User: The target is molybdenum cofactor guanylyltransferase from Paenibacillus.

Target sequence: MDITGIVLAGGMSSRMGTNKAELLIEGQTVVQRIASEMSAVASRVIISAQDTEAYAYTGLEVVADLHPRQGPLAGLYAGMQASRTEWNLVCACDMPLLHAGVFRALAACIPEQADEEQLLKERPQSYEGAAKPLKAVVPTVNGRLQPLAAIYHISVLPALEACLQQQNLRVQDWLKGMHVYEISSSPTYGWDPKEAEQLFMNMNRPEDYIQVCRLLSREE

Starting minibinder: NEEKEEFERLEKQYFQQFRIFLEWYKENGYDYDDDDDHDHHHHPHEDDEKFRELYRELVEINFDQLRRMLERSGGDDGDEDLFEDFLERLLRLL

Modelled complex:
């Protein structure tokens, strides 16, 4: 199964002319680090950004987020428009502690397309009452959805476009009526409940960046 | 020389990182409010001291990473003067 990874870098550079996505963690920029971790499950990684030239150094495909004032969902939309796969792994770059294990745990929740087709051939009736097909796998941390660190089926894109055209940025409205699987831990993949707040921490303030560096230097 | 070119590239990259961090701090940095009387005027010396400790720690972590990266590339690590000069320049950004 091919998965496209989408790094959301649009919000990191629009305030104060400072590009936090270029900060280094273990010798890589935040964007490079996230893309590298996503490549554990994604065969192709693209970057969605307002300033596409700023990320040319990565060697990855960069697509323009043309509506950055509408927030990160506009960046997600731009990235998914460029996708050539049914399933899309998304990660905002302000969660620099997310690792390949978390992404593998998300990918393990989606059905394989070949298995679905085989299953239909082996079970010929009663699909009128079948559960809706899965459309998203979204983490929760302390009961809060993490929609910018999730896997989405490409079929969520028309509803996302409609929400953006109406300036409705609520994830609840975008995903309304869809089968969304919520996951809060996966210890086998290194996603432990006790560490979930740390894994999904947002790097919002300079002190957060220092804490990220501390945590990763101790793991050596 | 391949080792010198790699050091110069990493030096520029780390120097740029610390400028980005310092500008970020000036505008969004540590909001140390330990006064219960709702006086939003921070004691500058206390905030400066805590920030300087954090900045030194950040510099030391990144400096250790830089040294390890250059050693892994098979470079000659006997050029301690280059590393010490770079460390001093990073600390002076503060």
């Amino acid at each position: 199964m091919d998965i496209t990874g989408i790094v959301l870098a649009g919000g990191m550079s629009s305030r104060m002319g400072t590009n936090k996505a270029e900060l280094l963690i273990e010798g890589q920029t935040v964007v490079q680090r996230i893309a590298s971790e996503m490549s554990a499950v994604a065969s192709r990684v693209i970057i969605s950004a307002q300033d596409t030239e700023a990320y040319a150094y990565t060697g990855l495909e960069v697509v323009a987020d043309l509506h950055p004032r509408q927030g990160p969902l506009a960046g997600l939309y731009a990235g998914m428009q460029a996708s050539r796969t049914e399933w899309n792994l998304v990660c905002a770059c302000d969660m620099p502690l997310l690792h390949a294990g978390v992404f593998r745990a998300l990918a393990a929740c989606i059905p394989e397309q070949a298995d679905e087709e085989q299953l239909l051939k082996e079970r010929p009736q009663s699909y009128e009452g079948a559960a809706k097909p899965l459309k998203a796998v979204v983490p929760t941390v302390n009961g809060r959805l993490q929609p910018l660190a999730a896997i989405y089926h490409i079929s969520v894109l028309p509803a996302l476009e409609a929400c953006l055209q109406q300036q409705n940025l609520r994830v609840q409205d975008w995903l309304k009526g869809m089968h969304v699987y919520e996951i809060s831990s996966s210890p086998t993949y290194g996603w432990d409940p006790k560490e979930a707040e740390q894994l999904f921490m947002n790097m919002n303030r300079p002190e957060d960046y220092i804490q990220v560096c501390r945590l990763l230097s101790r793991e050596e | 020389n391949e080792e010198k070119e790699e050091f110069e590239r990493l030096e520029k990259q780390y120097f740029q990182q610390f400028r980005i961090f310092l500008e970020w701090y000036k505008e969004n940095g540590y909001d140390y409010d330990d006064d219960d009387d709702h006086d939003h005027h921070h004691h500058p010396h206390e905030d400066d001291e805590k920030f300087r400790e954090l900045y030194r720690e950040l510099v030391e972590i990144n400096f250790d990473q830089l040294r390890r990266m250059l050693e892994r590339s098979g470079g000659d690590d006997g050029d301690e003067d280059l590393f010490e000069d770079f460390l001093e320049r990073l600390l002076r950004l503060l």

Reply: All structures and binding effects discussed here are computed predictions rather than experimental measurements.

User: What does R68G do to the starting design?

Reply: Binding is expected to stay about the same. Neither arginine nor glycine at this position in the binder's second helix keeps a consistent contact with the target, which may be why the side chain is dispensable. The starting design remains the template.

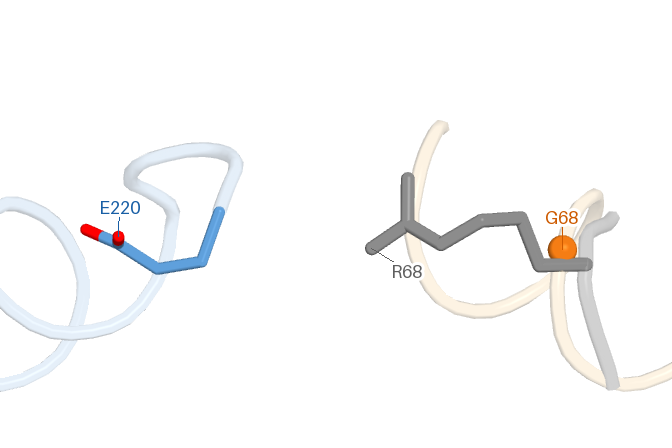
R68G near target Glu220, with the old side chain in gray, the new one in orange and target residues in blue. Here and below, any dashes link polar atoms that lie close in one sampled model; a bond that most other predictions lack is treated as absent in the text.

User: What about F21N with E57F?

Reply: This candidate is expected to be a much weaker binder. In the template, Phe21 of the first helix rests against target Pro206, Tyr209 and Ile210, while Glu57 of the second forms a salt bridge with target Arg214. The pair gives up both a hydrophobic ring and a complementary charge, but no reliable bound arrangement emerges to show which matters more.

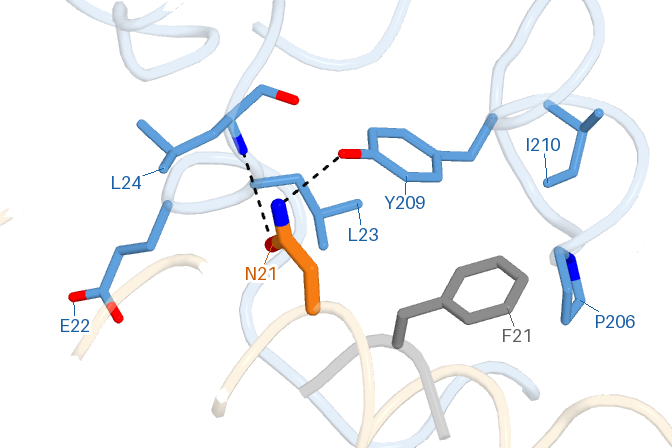
F21N with target Leu23, Pro206, Tyr209 and Ile210.

User: And F21L alone?

Reply: A weaker binder is expected. Leucine keeps target Tyr209 and picks up Leu23, but loses Pro206 and Ile210. Although still hydrophobic, it seems unable to span the patch as the ring does, so Phe21 stays.

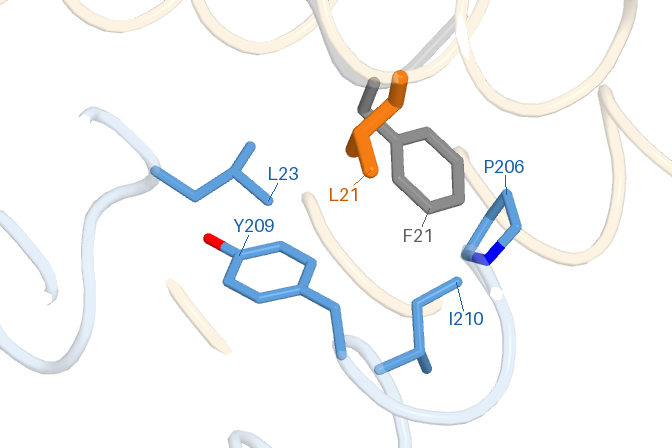
F21L beside target Leu23, Pro206, Tyr209 and Ile210.

User: How do F21E and E27R fare together?

Reply: They are expected to make a far weaker binder. The first puts a charge where the ring meets a nonpolar patch, which is probably costly. The second reverses the charge of binder Glu27, which lies against target Met16. The complex cannot be modelled with confidence, and the two effects are inseparable.

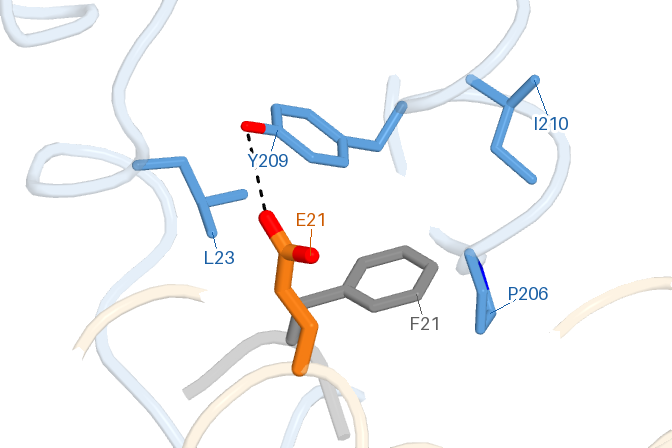
F21E and target Leu23, Pro206, Tyr209 and Ile210.

User: What happens with L54A and I61W?

Reply: The candidate is expected to bind much more weakly. On the template's second helix, Leu54 touches target Ile210, and Ile61 meets target Cys213 and Arg214. Alanine could leave a gap and tryptophan could crowd its neighbours, though there is no dependable placement of the binder to confirm either.

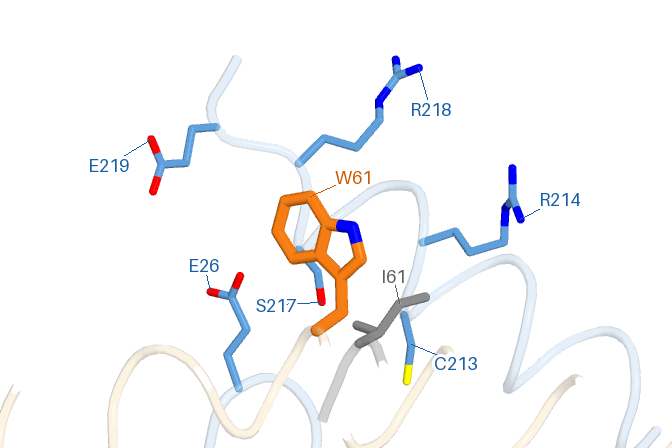
I61W among target Glu26, Cys213, Arg214 and Ser217.

User: What about Q16R with Q17T?

Reply: This pair is expected to give a stronger binder, and it becomes the template. Binder Gln16 hydrogen-bonds to target Glu22, whereas arginine only grazes it, though their opposite charges may help. Thr17 keeps glutamine's contacts with target Leu23 and Leu24, including the hydrogen bond to the Leu24 backbone, but loses the bond to Tyr209. These contacts do not readily explain the gain, and neither edit can take sole credit.

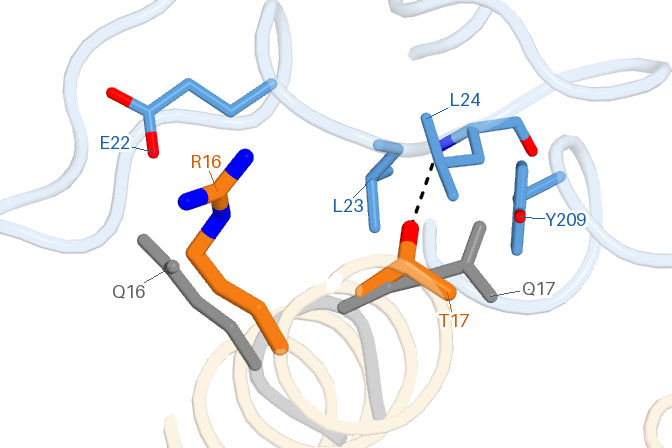
Q16R and Q17T facing target Glu22, Leu23, Leu24 and Tyr209.

User: And T17E with E27N?

Reply: A far weaker binder is expected, with no trustworthy model of the complex. Glutamate would bring a negative charge to where binder Thr17 meets the target's leucines and a backbone group, plausibly a poor setting for it. Binder Glu27, beside target Met16, also changes and may share the blame.

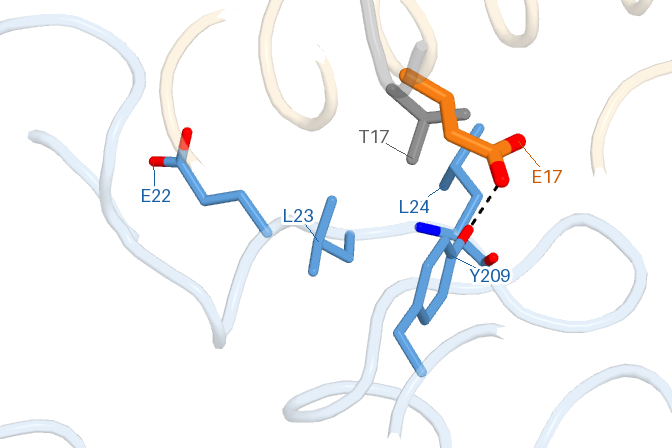
T17E near target Glu22, Leu23, Leu24 and Tyr209.

User: What does E23Q do?

Reply: It is expected to make a stronger binder, and the template takes it on. Glu23, on the binder's first helix, only brushes target Met16 and Thr18, and glutamine adds an equally faint touch on Gly17. Elsewhere, binder Ile20 reaches target Asn19 and binder Tyr30 gains a backbone hydrogen bond with target Glu207, while binder Glu27 leaves target Met16. Removing the charge may let the helix settle better against this target loop.

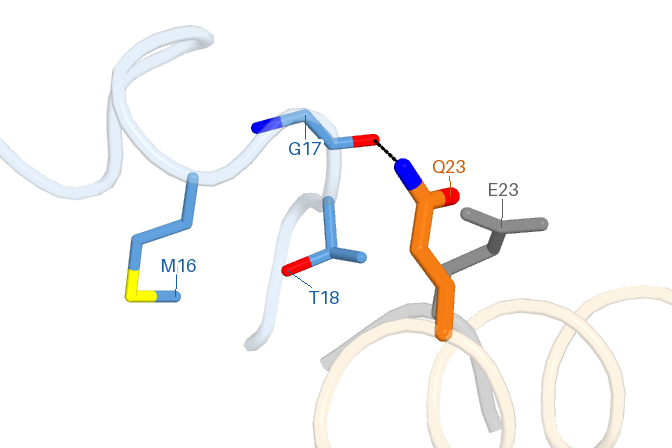
E23Q alongside target Met16, Gly17 and Thr18.

User: How about Y14H and E57A?

Reply: Together they are expected to yield a weaker binder, so neither is kept. Binder His14 still touches target Leu24, as tyrosine does. Binder Ala57 contacts target Ile210 but cannot make glutamate's salt bridge with Arg214. That lost pairing is a plausible cause, although the smaller ring at position 14 could contribute.

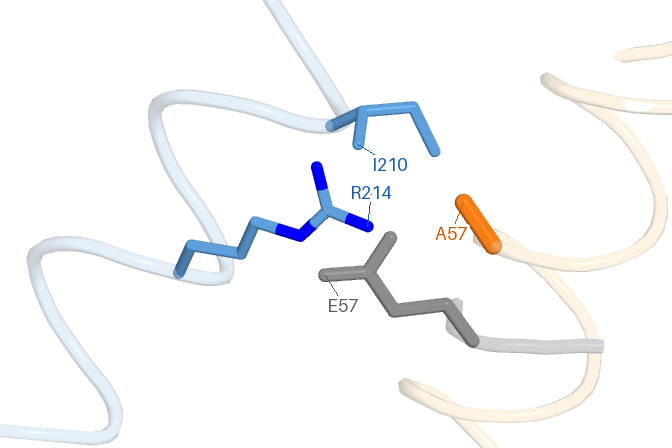
E57A with target Ile210 and Arg214.

User: And I20L?

Reply: The candidate is expected to be a comparable binder. In the template, Ile20 lies against target Thr18, Asn19 and Leu23, while leucine retains only Thr18. This position apparently tolerates a change in hydrophobic shape, but the template is unchanged.

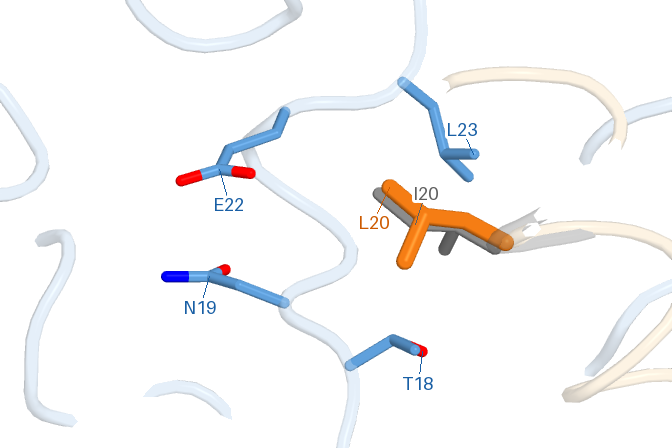
I20L next to target Thr18, Asn19, Glu22 and Leu23.

User: What comes of F21M?

Reply: It is expected to be a much weaker binder. Methionine holds on to target Pro206 and Tyr209 but, like leucine, misses Ile210. Binder Met69 also loses touch with target Gly27. A flexible chain seems a poor substitute for the broad, rigid ring.

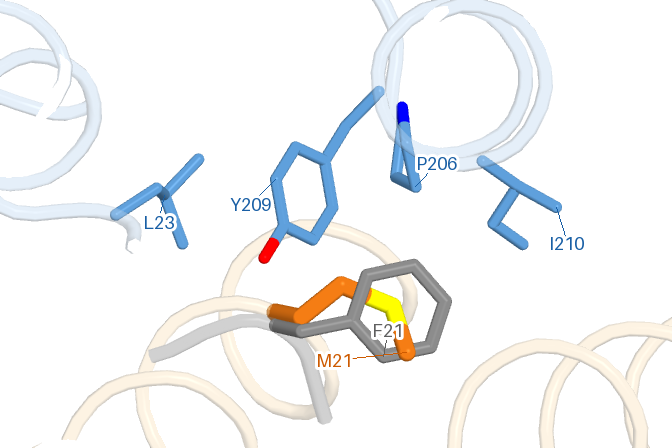
F21M against target Leu23, Pro206, Tyr209 and Ile210.

User: What about T17V with L54F?

Reply: Here the expectation is a far weaker binder. Valine resembles threonine in shape and still meets target Leu23 and Leu24, but it loses Tyr209 and has no hydroxyl, and the hydrogen bond to the Leu24 backbone disappears. Binder Phe54 keeps target Ile210 and adds Glu207. The missing bond may be responsible, though the bulkier ring could also hurt.

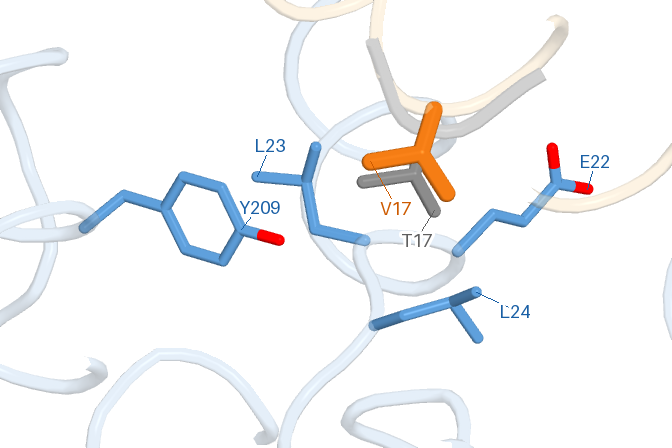
T17V beside target Glu22, Leu23, Leu24 and Tyr209.

User: And Q23T with W24D?

Reply: These edits are expected to produce a much weaker binder. The template's Trp24 nestles among target Met16, Lys20, Leu23, Asn204, Arg205 and Pro206. Aspartate forms a salt bridge with Lys20 but otherwise touches only Pro206, and binder Thr23 loses glutamine's light contacts. The charge pair probably cannot make up for so much lost packing, although neither edit appears alone.

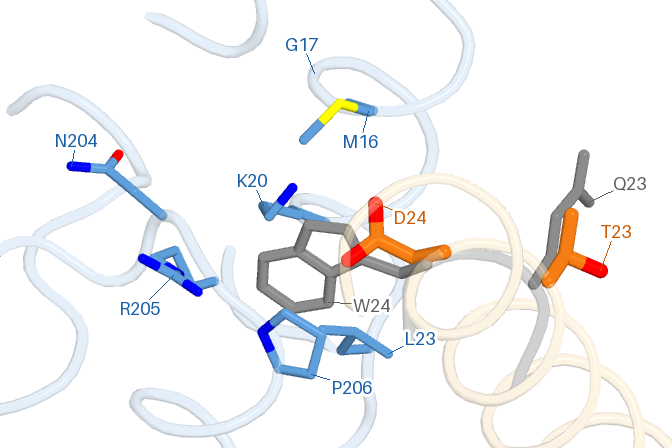
W24D and Q23T with target Met16, Lys20, Leu23, Arg205 and Pro206.

User: What do T17N and W24F do?

Reply: The result is expected to be a stronger binder, and both edits enter the template. Asn17 gives up target Leu23, but keeps the hydrogen bond to the Leu24 backbone and adds one to Tyr209. Phe24 retains tryptophan's partners apart from target Met16. Meanwhile, binder Gln13 bonds to the backbone of target Gly27, binder Glu27 bonds to target Ser14, and binder Asp31 pairs with target Arg205. The smaller ring and the amide may together allow a closer polar fit.

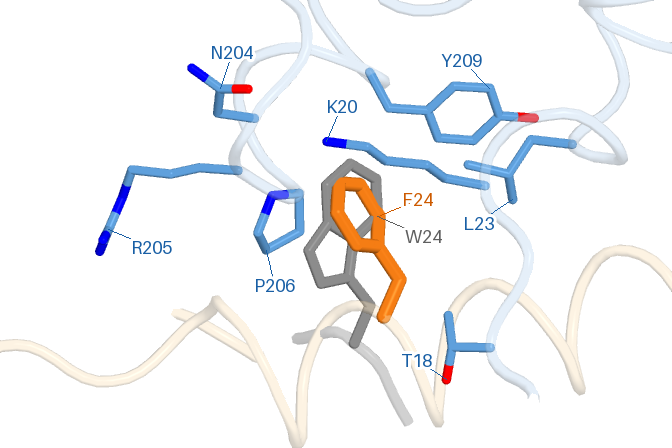
W24F among target Lys20, Leu23, Asn204, Arg205 and Pro206.

User: How does E27D fare?

Reply: Expect a far weaker binder. The template's Glu27 hydrogen-bonds to target Ser14 and Thr18, whereas the shorter aspartate instead forms a salt bridge with target Arg15. The binder's Gln13 and Asp31 also lose their new bonds. Since the charge is unchanged, reach seems to be what matters, and Glu27 stays.

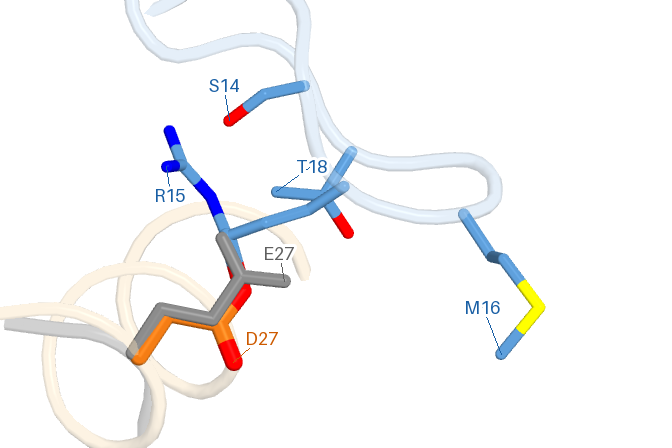
E27D near target Ser14, Arg15, Met16 and Thr18.

User: Which design is best overall, and what does this target want?

Reply: The best carries Q16R, Q17N, E23Q and W24F. It is expected to be a much stronger binder than the starting design, and its interface is predicted with confidence.

Its sequence: NEEKEEFERLEKQYFRNFRIFLQFYKENGYDYDDDDDHDHHHHPHEDDEKFRELYRELVEINFDQLRRMLERSGGDDGDEDLFEDFLERLLRLL

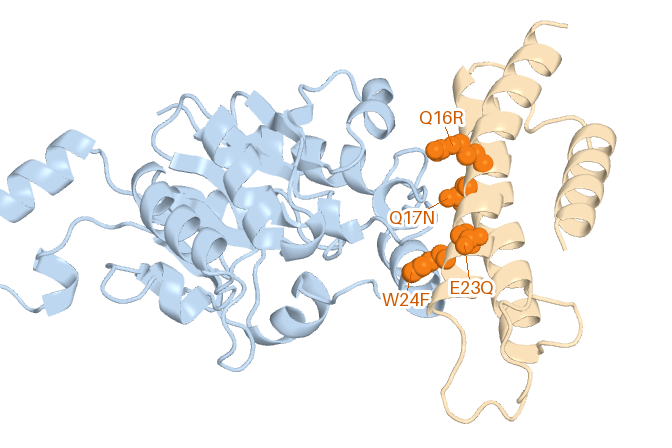
The final complex, with the target in pale blue, the binder in pale orange and side chains that differ from the start as orange spheres.

The predictions favor an aromatic core on the binder's first helix. Phe21 covers target Pro206, Tyr209 and Ile210, and every replacement tried fares worse. Position 24 appears to need a ring, such as phenylalanine, between target Lys20, Leu23 and Pro206. Position 20 accepts isoleucine or leucine.

Around that core, they favor an uncharged polar side chain at binder position 17 that can bond to the backbone of target Leu24, neutral glutamine at 23, and glutamate's full length at 27. Binder Arg16 pairs with target Glu22 in the final model, though its own contribution is never isolated.

On the second helix, the favored design keeps aliphatic Leu54, Leu58 and Ile61 along the target helix bearing Ile210 and Cys213, with Glu57 opposite target Arg214. The evidence for positions 54, 57 and 61 comes only from paired edits, and 58 is never varied.

The predictions argue against replacing the ring at binder position 21, shortening Glu27, or placing acids at 17, 21 or 24, although those acids appear only alongside other edits. A new salt bridge does not seem to repay the loss of well-fitted packing or hydrogen bonds.